An arginine projects from a helix in the core-binding domain of the tyrosine recombinase XerC, at the edge of a hydrophobic strip bordered by charged side chains. That surface is the target here, and the binder is an antibody Fv. All structures and outcomes below are computed predictions, with no experimental check.

Target sequence: MIASIYSFLDYLKMVKSASPHTLRNYCLDLNGLKIFLEERGNLAPSSPLQLATEKRKVSELPFSLFTKEHVRMYIAKLIENGKAKRTIKRCLSSIKSFAHYCV

Starting VH and VL: VH: EVQLVQSGAEVKKPGSSVKVSCKASGGNFSFLAISWVRQAPGQGLEWMGGILLIVDDINYAQKFQGRVTITADESTSTAYMELSSLRSEDTAVYYCARAKMSINYGSSYLDSWGQGTLVTVSS VL: NFMLTQPHSVSESPGKTVTISCTRSSGSIGSNFVYWYQQRPGSAPTTVIYRNSERPSGVPDRFSGSIDSSSNSASLTISGLKTEDEADYYCQSQEKFLTRLVFGGGTKLTVL

This is the structural model for those sequences.
Amino acid sequence: MIASIYSFLDYLKMVKSASPHTLRNYCLDLNGLKIFLEERGNLAPSSPLQLATEKRKVSELPFSLFTKEHVRMYIAKLIENGKAKRTIKRCLSSIKSFAHYCV
Amino acid sequence: EVQLVQSGAEVKKPGSSVKVSCKASGGNFSFLAISWVRQAPGQGLEWMGGILLIVDDINYAQKFQGRVTITADESTSTAYMELSSLRSEDTAVYYCARAKMSINYGSSYLDSWGQGTLVTVSS
Amino acid sequence: NFMLTQPHSVSESPGKTVTISCTRSSGSIGSNFVYWYQQRPGSAPTTVIYRNSERPSGVPDRFSGSIDSSSNSASLTISGLKTEDEADYYCQSQEKFLTRLVFGGGTKLTVL
Repeated sequence: MIASIYSFLDYLKMVKSASPHTLRNYCLDLNGLKIFLEERGNLAPSSPLQLATEKRKVSELPFSLFTKEHVRMYIAKLIENGKAKRTIKRCLSSIKSFAHYCV
Repeated sequence: EVQLVQSGAEVKKPGSSVKVSCKASGGNFSFLAISWVRQAPGQGLEWMGGILLIVDDINYAQKFQGRVTITADESTSTAYMELSSLRSEDTAVYYCARAKMSINYGSSYLDSWGQGTLVTVSS
Repeated sequence: NFMLTQPHSVSESPGKTVTISCTRSSGSIGSNFVYWYQQRPGSAPTTVIYRNSERPSGVPDRFSGSIDSSSNSASLTISGLKTEDEADYYCQSQEKFLTRLVFGGGTKLTVL
């Protein structure tokens, strides 16, 4: 999964000409999901997502953890943590865009 | 505290549809998870479906798949349940309820209930 | 998919103790939380036990909940029975987050 996140971020940069600000937001939003899914799978925490190619580390995060149920749980956790409605919707948009890219 | 107020009782003919409203107050509507539960006279509680509003995630019970439609209107803080192709066995009290979440355990329960809407299906 | 089975009715005298069982047909009772609802005639259900054994504010401490892995069941226990406890009681669990809720068939408690 993590390699696919980096492929998606590179696609946004190189094909869609996304701004540095937009790329940072996608990276932050998908890193939050990555951490949540690692916890759900009882996986050891891995390095944070990095925009800089030379700083990237790719570990295994099974796509089997990337389910509608786990995304629902992650969104519910953002609500519990007091995140603003706009922030939650932006995070979901990032997740949906990544999911669409992977199809 | 979340409060749920439902539309009034309805009498329907077989083959028609009913749409029950559920107006929420006392919280942020977009953050609610709403379930619909029915209870036939002298019978138990039966889950029909639910929605997580922030993401428009809708799930239906298999028994009602194809006949039930759950919708919501954020501008009025109102959830709706529509049941089509009504039969006499659909005569029941219909409840909306807020699902309270225990996220770390993947669990939820209904902590706030509407007053119920009696739907009577008769010729 | 699983079912929750409850006795159809129980009865006991004021001041006594009753236990209402809730048996899960497949999978472990402990794989998700069990919740208990009280429903008086003509009213919507109200929660009396959440997360297996916790009481919401305003629920008397004579209401208690427990899990038994060996019988694959949950139990609602009401001690010091009062006539106001006469109601229908439902257990509820869930297989997947924010999907199908599973209710028990309900138990009519009569206080004689």

Numbering is sequential along each chain, not by an antibody scheme. Binder residues are marked VH or VL, and unmarked ones are the target's. The arginine is R72, which starts out salt-bridged to VH D57. VL F97 lies across E69, R72, M73 and A76, VH I103 covers A76, K77 and E80, and VH F31 sits against I79, K85 and I88.

Adding VH D57→F + VH N59→D to the starting design should make binding much weaker. The first edit removes the CDR-H2 salt bridge to R72, and the second puts an acid where the asparagine only grazed that arginine. The binder can no longer be placed reliably, so the relocated charge is presumably no substitute.

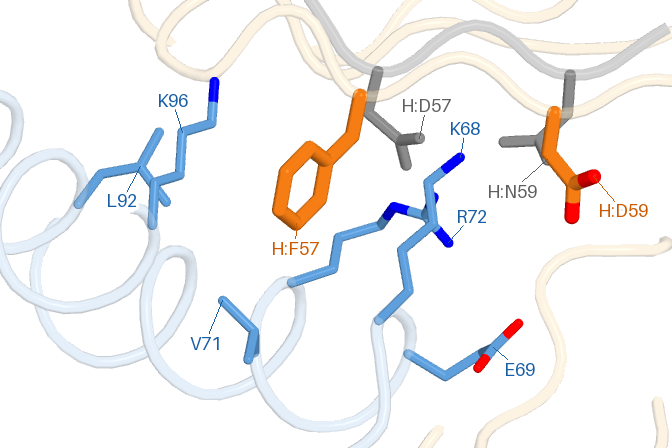
VH D57→F + VH N59→D near target E69, R72 and L92, with old side chains gray, new ones orange and target residues blue. These views use one predicted model apiece and draw its polar contacts as dashes; only those that persist from model to model count as bonds in the text.

VH F31→R, in CDR-H1, is predicted to boost binding. The arginine keeps the contact with I79, gives up K85 and I88, and hydrogen-bonds to the backbone of K83, in the loop just past the helix. That likely suits a side chain with a greasy stem and a polar tip. Nearby, VH L52 and VH I54 settle onto I79 while VH S30 lets go of K85, and VL L98 meets R72. This becomes the best design so far.

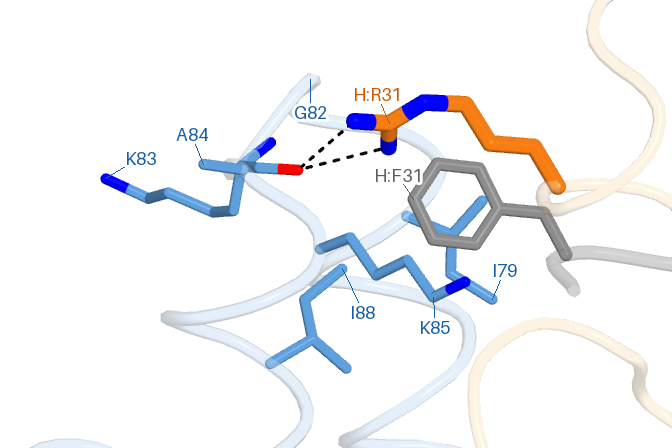
VH F31→R with target I79, K83, K85 and I88.

In terms of predicted binding, VH R31→L + VL F97→I is a long step backward from the best design so far. Leucine cannot make the side-chain hydrogen bond to K83, and isoleucine lacks the flat ring that spanned E69 to A76. No dependable complex emerges, so this trial cannot divide the blame.

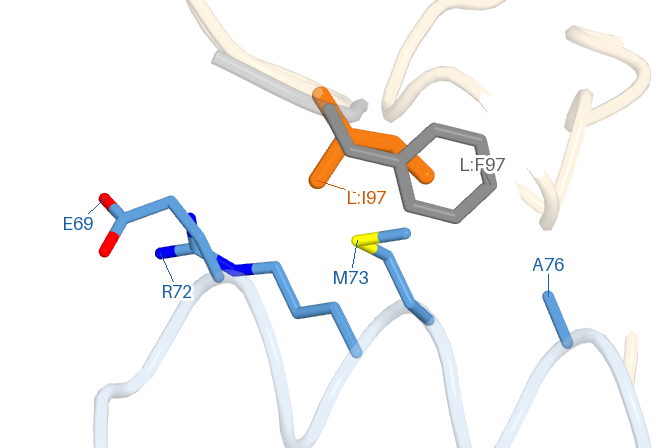
VL F97→I with target E69, R72, M73 and A76.

If VH N59→R + VL E95→K is applied, binding is expected to go down. The new arginine presses against R72, so repulsion between like charges is a plausible cause. VL position 95 only brushes E69 with either side chain, though its charge reversal may contribute.

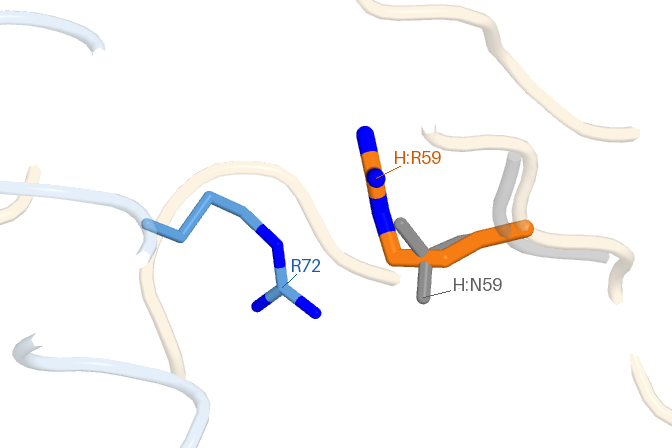
VH N59→R beside target R72.

Adding VH N104→R + VL R100→N should make binding tighter, and both edits are carried forward. VH position 104 keeps its backbone hydrogen bond to R40, and VL position 100 has no lasting target contact before or after. The one visible gain is a hydrogen bond from VH N59 to R72. The edited residues' own contacts do not explain the result.

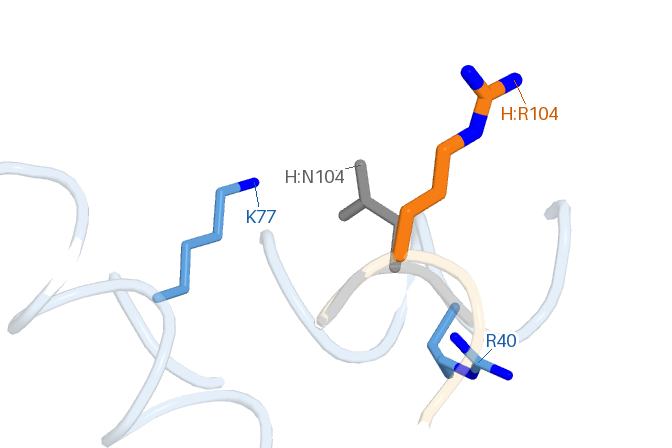
VH N104→R with target R40 and K77.

In this binder, VH L52→E + VL L98→W sharply reduces predicted binding. The two leucines rested on I79 and R72 respectively, and without them the binder's placement is uncertain. A carboxylate beside hydrophobic I79 could be costly, as could a bulky indole crowding R72.

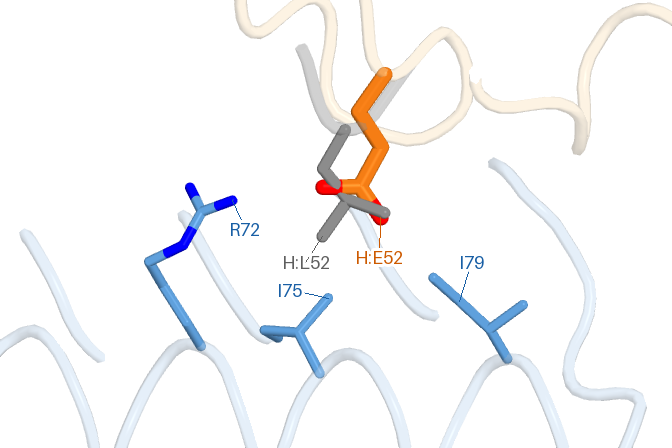
VH L52→E with target R72, I75 and I79.

VH R31→Y + VL L98→T is a large step backward in modelled binding. Tyrosine still touches I79 and hydrogen-bonds to the backbone of both K83 and K85, but it carries no charge. Threonine drops the leucine's contact with R72 and only skims E69. The bond from VH N59 to R72 also goes, as does the contact of VH L52 with I79. New polar contacts with K85 and K68 apparently fail to compensate.

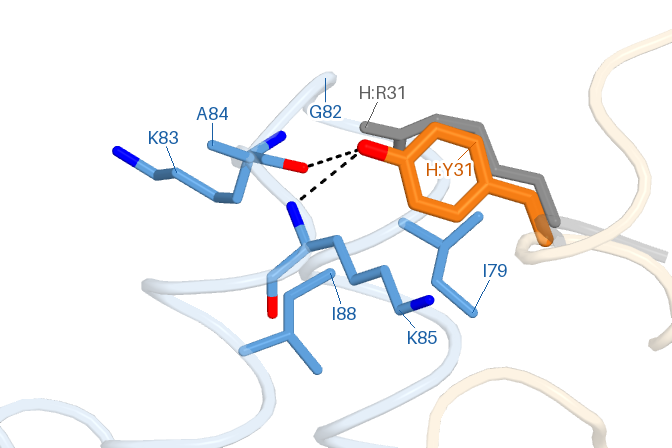
VH R31→Y with target I79, K83, K85 and I88.

With VH L52→W + VH G106→F, binding is expected to fall steeply. Both residues touch more of the target: tryptophan spreads from I79 to R72, I75 and A76, and phenylalanine reaches F36 and M73. However, VH M101 leaves A76 and VH R104 loses its backbone bond to R40. The added bulk, or the loss of a flexible glycine, may push CDR-H3 out of position.

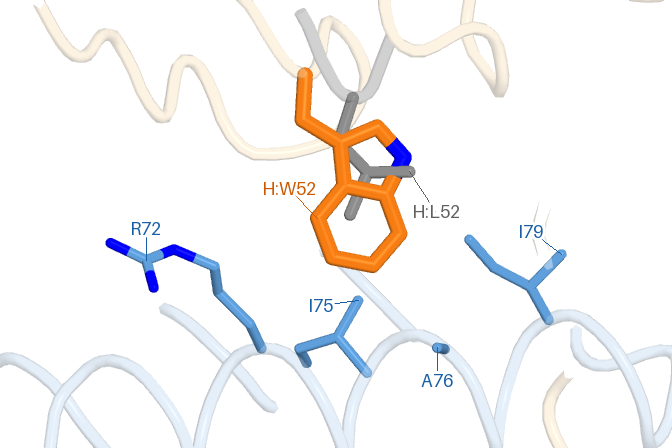
VH L52→W with target R72, I75, A76 and I79.

Adding VH I103→V + VL T99→W should leave binding about the same. Valine holds A76, K77 and E80, trades M73 for F36 and gains a backbone hydrogen bond to E80, while tryptophan leans on R72. Against that, VH L52, VH N59 and VH M101 lose their contacts with I79, R72 and A76. Gains and losses may cancel, and neither edit is kept.

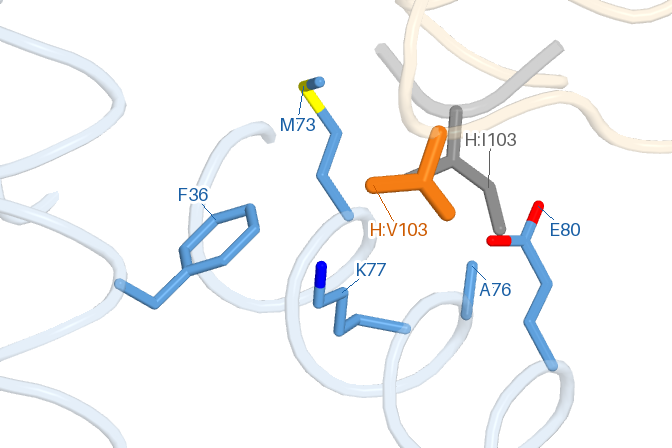
VH I103→V with target F36, M73, A76, K77 and E80.

VH I54→Y + VL K96→T is predicted to reduce binding. Tyrosine retains I79, K85 and I88, adds A84, and hydrogen-bonds to the backbone of K83 and K85. Threonine still touches E69 but removes a positive charge beside that acid, and VH M101 slips off A76. Either loss could matter, though the contacts give no clear cause.

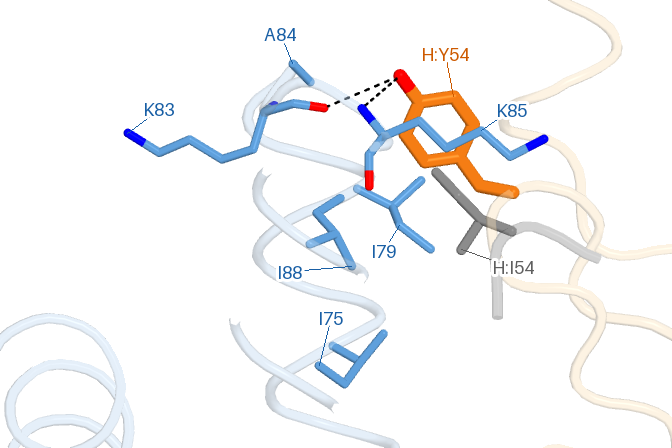
VH I54→Y with target I79, K83, A84, K85 and I88.

For computed binding, VH R31→K + VL E95→D is a step down from the best design so far. Lysine reproduces the contacts with I79 and the K83 backbone, and the shorter VL acid remains at the fringe of E69. Elsewhere VH L52 leaves I79. An amine may hold the loop less well than arginine's broad guanidinium group, but the paired edit leaves that open.

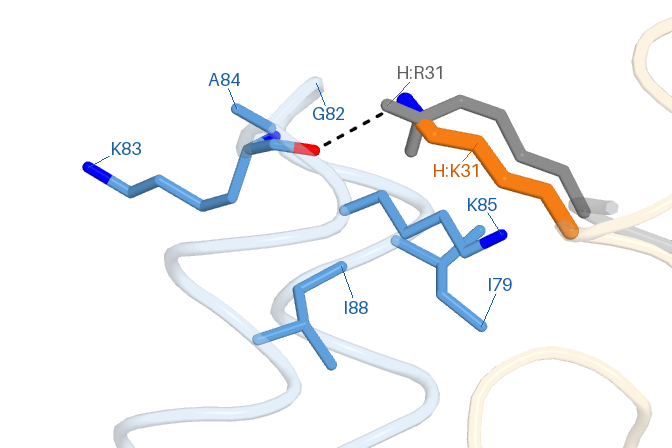
VH R31→K with target I79, G82, K83 and K85.

If VH R31→L is applied alone, predicted binding drops a long way. Leucine keeps the I79 contact but loses the bond to K83. VH L52 and VH I54 also come off I79, and VH N59 releases R72, although VH S30 regains K85. This isolates the arginine's importance and suggests that it helps seat the neighbouring CDR-H2 as well.

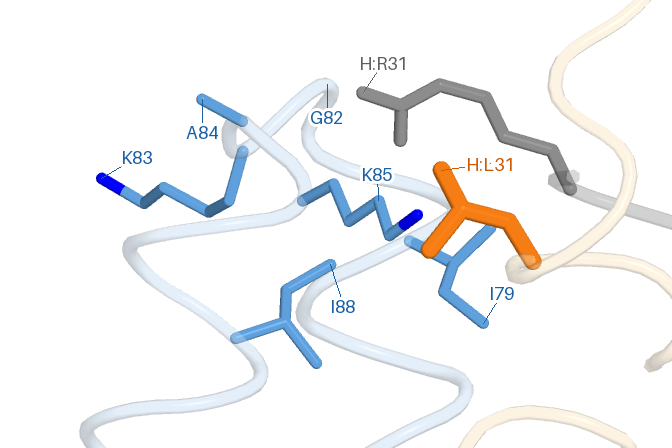
VH R31→L with target I79, K83, K85 and I88.

Adding VH N59→R + VH I103→D should make binding much weaker. One edit replaces a hydrogen-bond partner of R72 with a like charge. The other puts an acid where isoleucine covered M73, A76, K77 and E80. With no trustworthy pose to inspect, repulsion from R72 and E80 and the cost of burying a charge are only likely explanations.

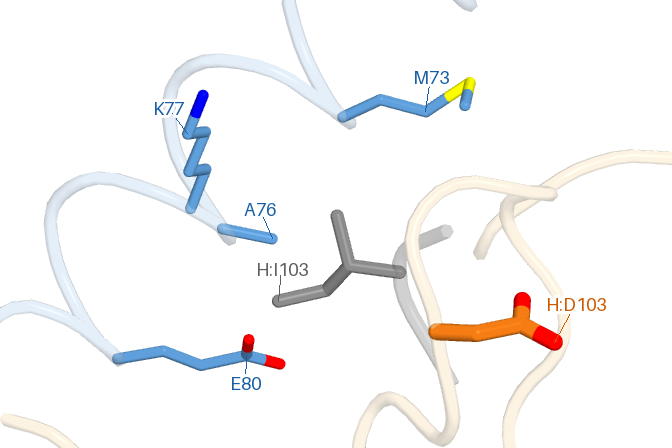
VH I103→D with target M73, A76, K77 and E80.

In this binder, VH S102→D + VH I103→W boosts predicted binding. Tryptophan covers everything the isoleucine did, extends to F36 and hydrogen-bonds to E80, as suits a large ring with one polar NH. VH R104 gains a salt bridge to E80, while CDR-L3 loosens its hold on R72. The aspartate, like the serine, makes no persistent contact, so tryptophan is the likelier contributor, though it is not tested alone. Both edits join the best design so far.

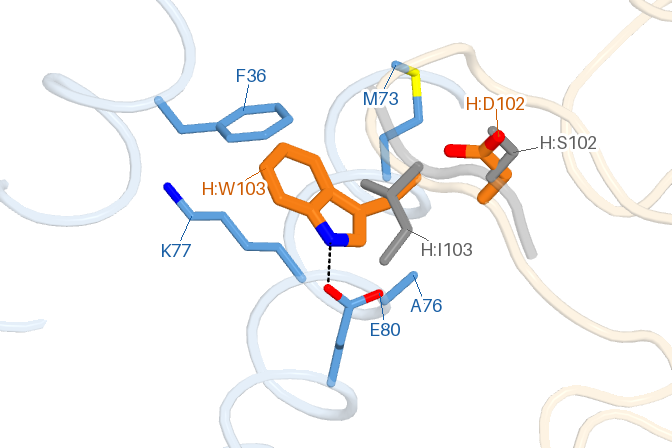
VH S102→D + VH I103→W with target F36, M73, A76, K77 and E80.

In terms of modelled binding, VH I54→V + VL K96→R is neither a gain nor a loss. Valine reaches the same I79, K85 and I88, and arginine lies against E69 as lysine did. Both preserve the local chemistry, and neither is carried forward.

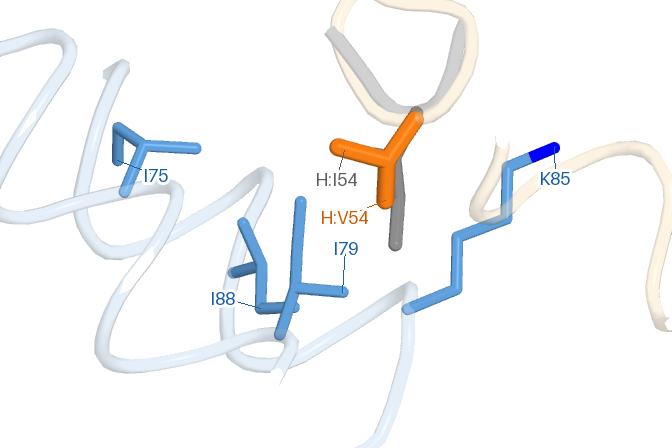
VH I54→V with target I75, I79, K85 and I88.

With VH V55→I, binding is expected to stay essentially flat. Either side chain nestles against I75 and L92, and the extra carbon finds no new partner. The valine stays.

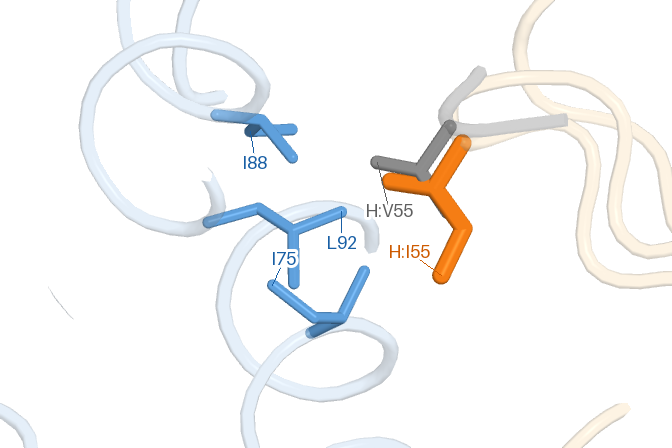
VH V55→I with target I75, I88 and L92.

Adding VL F97→W + VL T99→E should make binding weaker. The larger ring shifts to R40, H70 and M73, abandoning R72, A76 and E69, including the backbone hydrogen bond to E69. Glutamate forms a salt bridge with R72, but VH N59 loses its bond there. The new charge pair seems not to repay those losses.

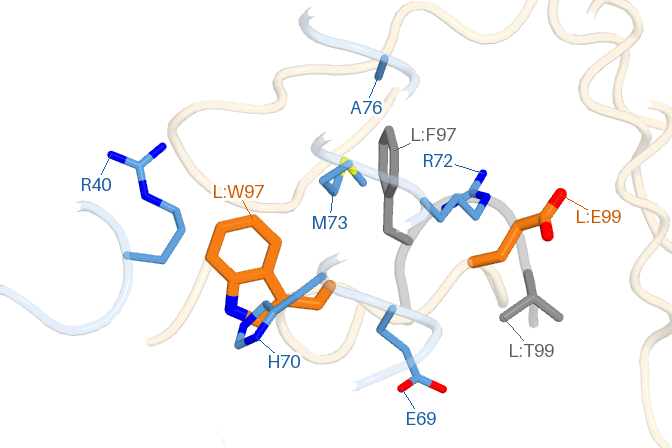
VL F97→W + VL T99→E with target R40, E69, H70, R72, M73 and A76.

The best design overall carries VH F31→R + VH S102→D + VH I103→W + VH N104→R + VL R100→N, and is predicted to bind far better than the start.

Final VH and VL: VH: EVQLVQSGAEVKKPGSSVKVSCKASGGNFSRLAISWVRQAPGQGLEWMGGILLIVDDINYAQKFQGRVTITADESTSTAYMELSSLRSEDTAVYYCARAKMDWRYGSSYLDSWGQGTLVTVSS VL: NFMLTQPHSVSESPGKTVTISCTRSSGSIGSNFVYWYQQRPGSAPTTVIYRNSERPSGVPDRFSGSIDSSSNSASLTISGLKTEDEADYYCQSQEKFLTNLVFGGGTKLTVL

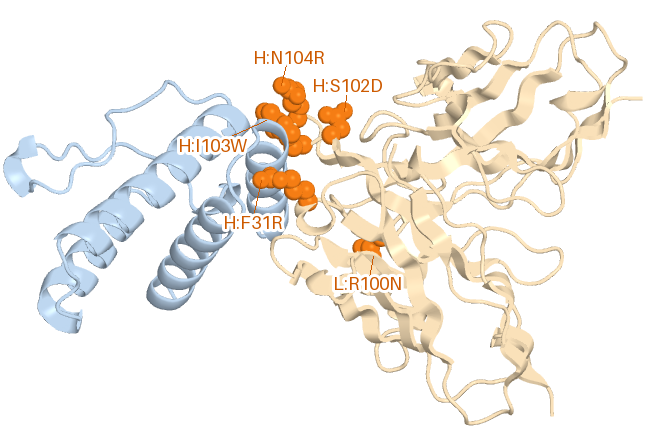
The whole final complex, with the target pale blue, the binder pale orange and side chains that differ from the start as orange spheres.

The predictions favor a binder that covers the hydrophobic strip and ties down its polar edges. At the loop end, that means arginine at VH 31, lying on I79 and bonding to the K83 backbone. Along the helix, it means tryptophan at VH 103 between F36 and E80, in company with VH D102 and VH R104, and phenylalanine at VL 97 across E69 to A76. Modest aliphatic residues suit VH 52, 54 and 55, with valine or isoleucine tolerated at the latter two. R72 is well served by VH D57 and VH N59, and E69 by lysine or arginine at VL 96.

The things to avoid come mostly from paired edits, so they are less certain: a positive charge at VH 59, loss of the acid at VH 57, acids at VH 52 or 103, large aromatics at VH 52 or 54, and replacements for VL F97 or VL L98. Extra contacts alone are a poor guide, since several variants that add them disturb existing ones and are predicted to bind less well.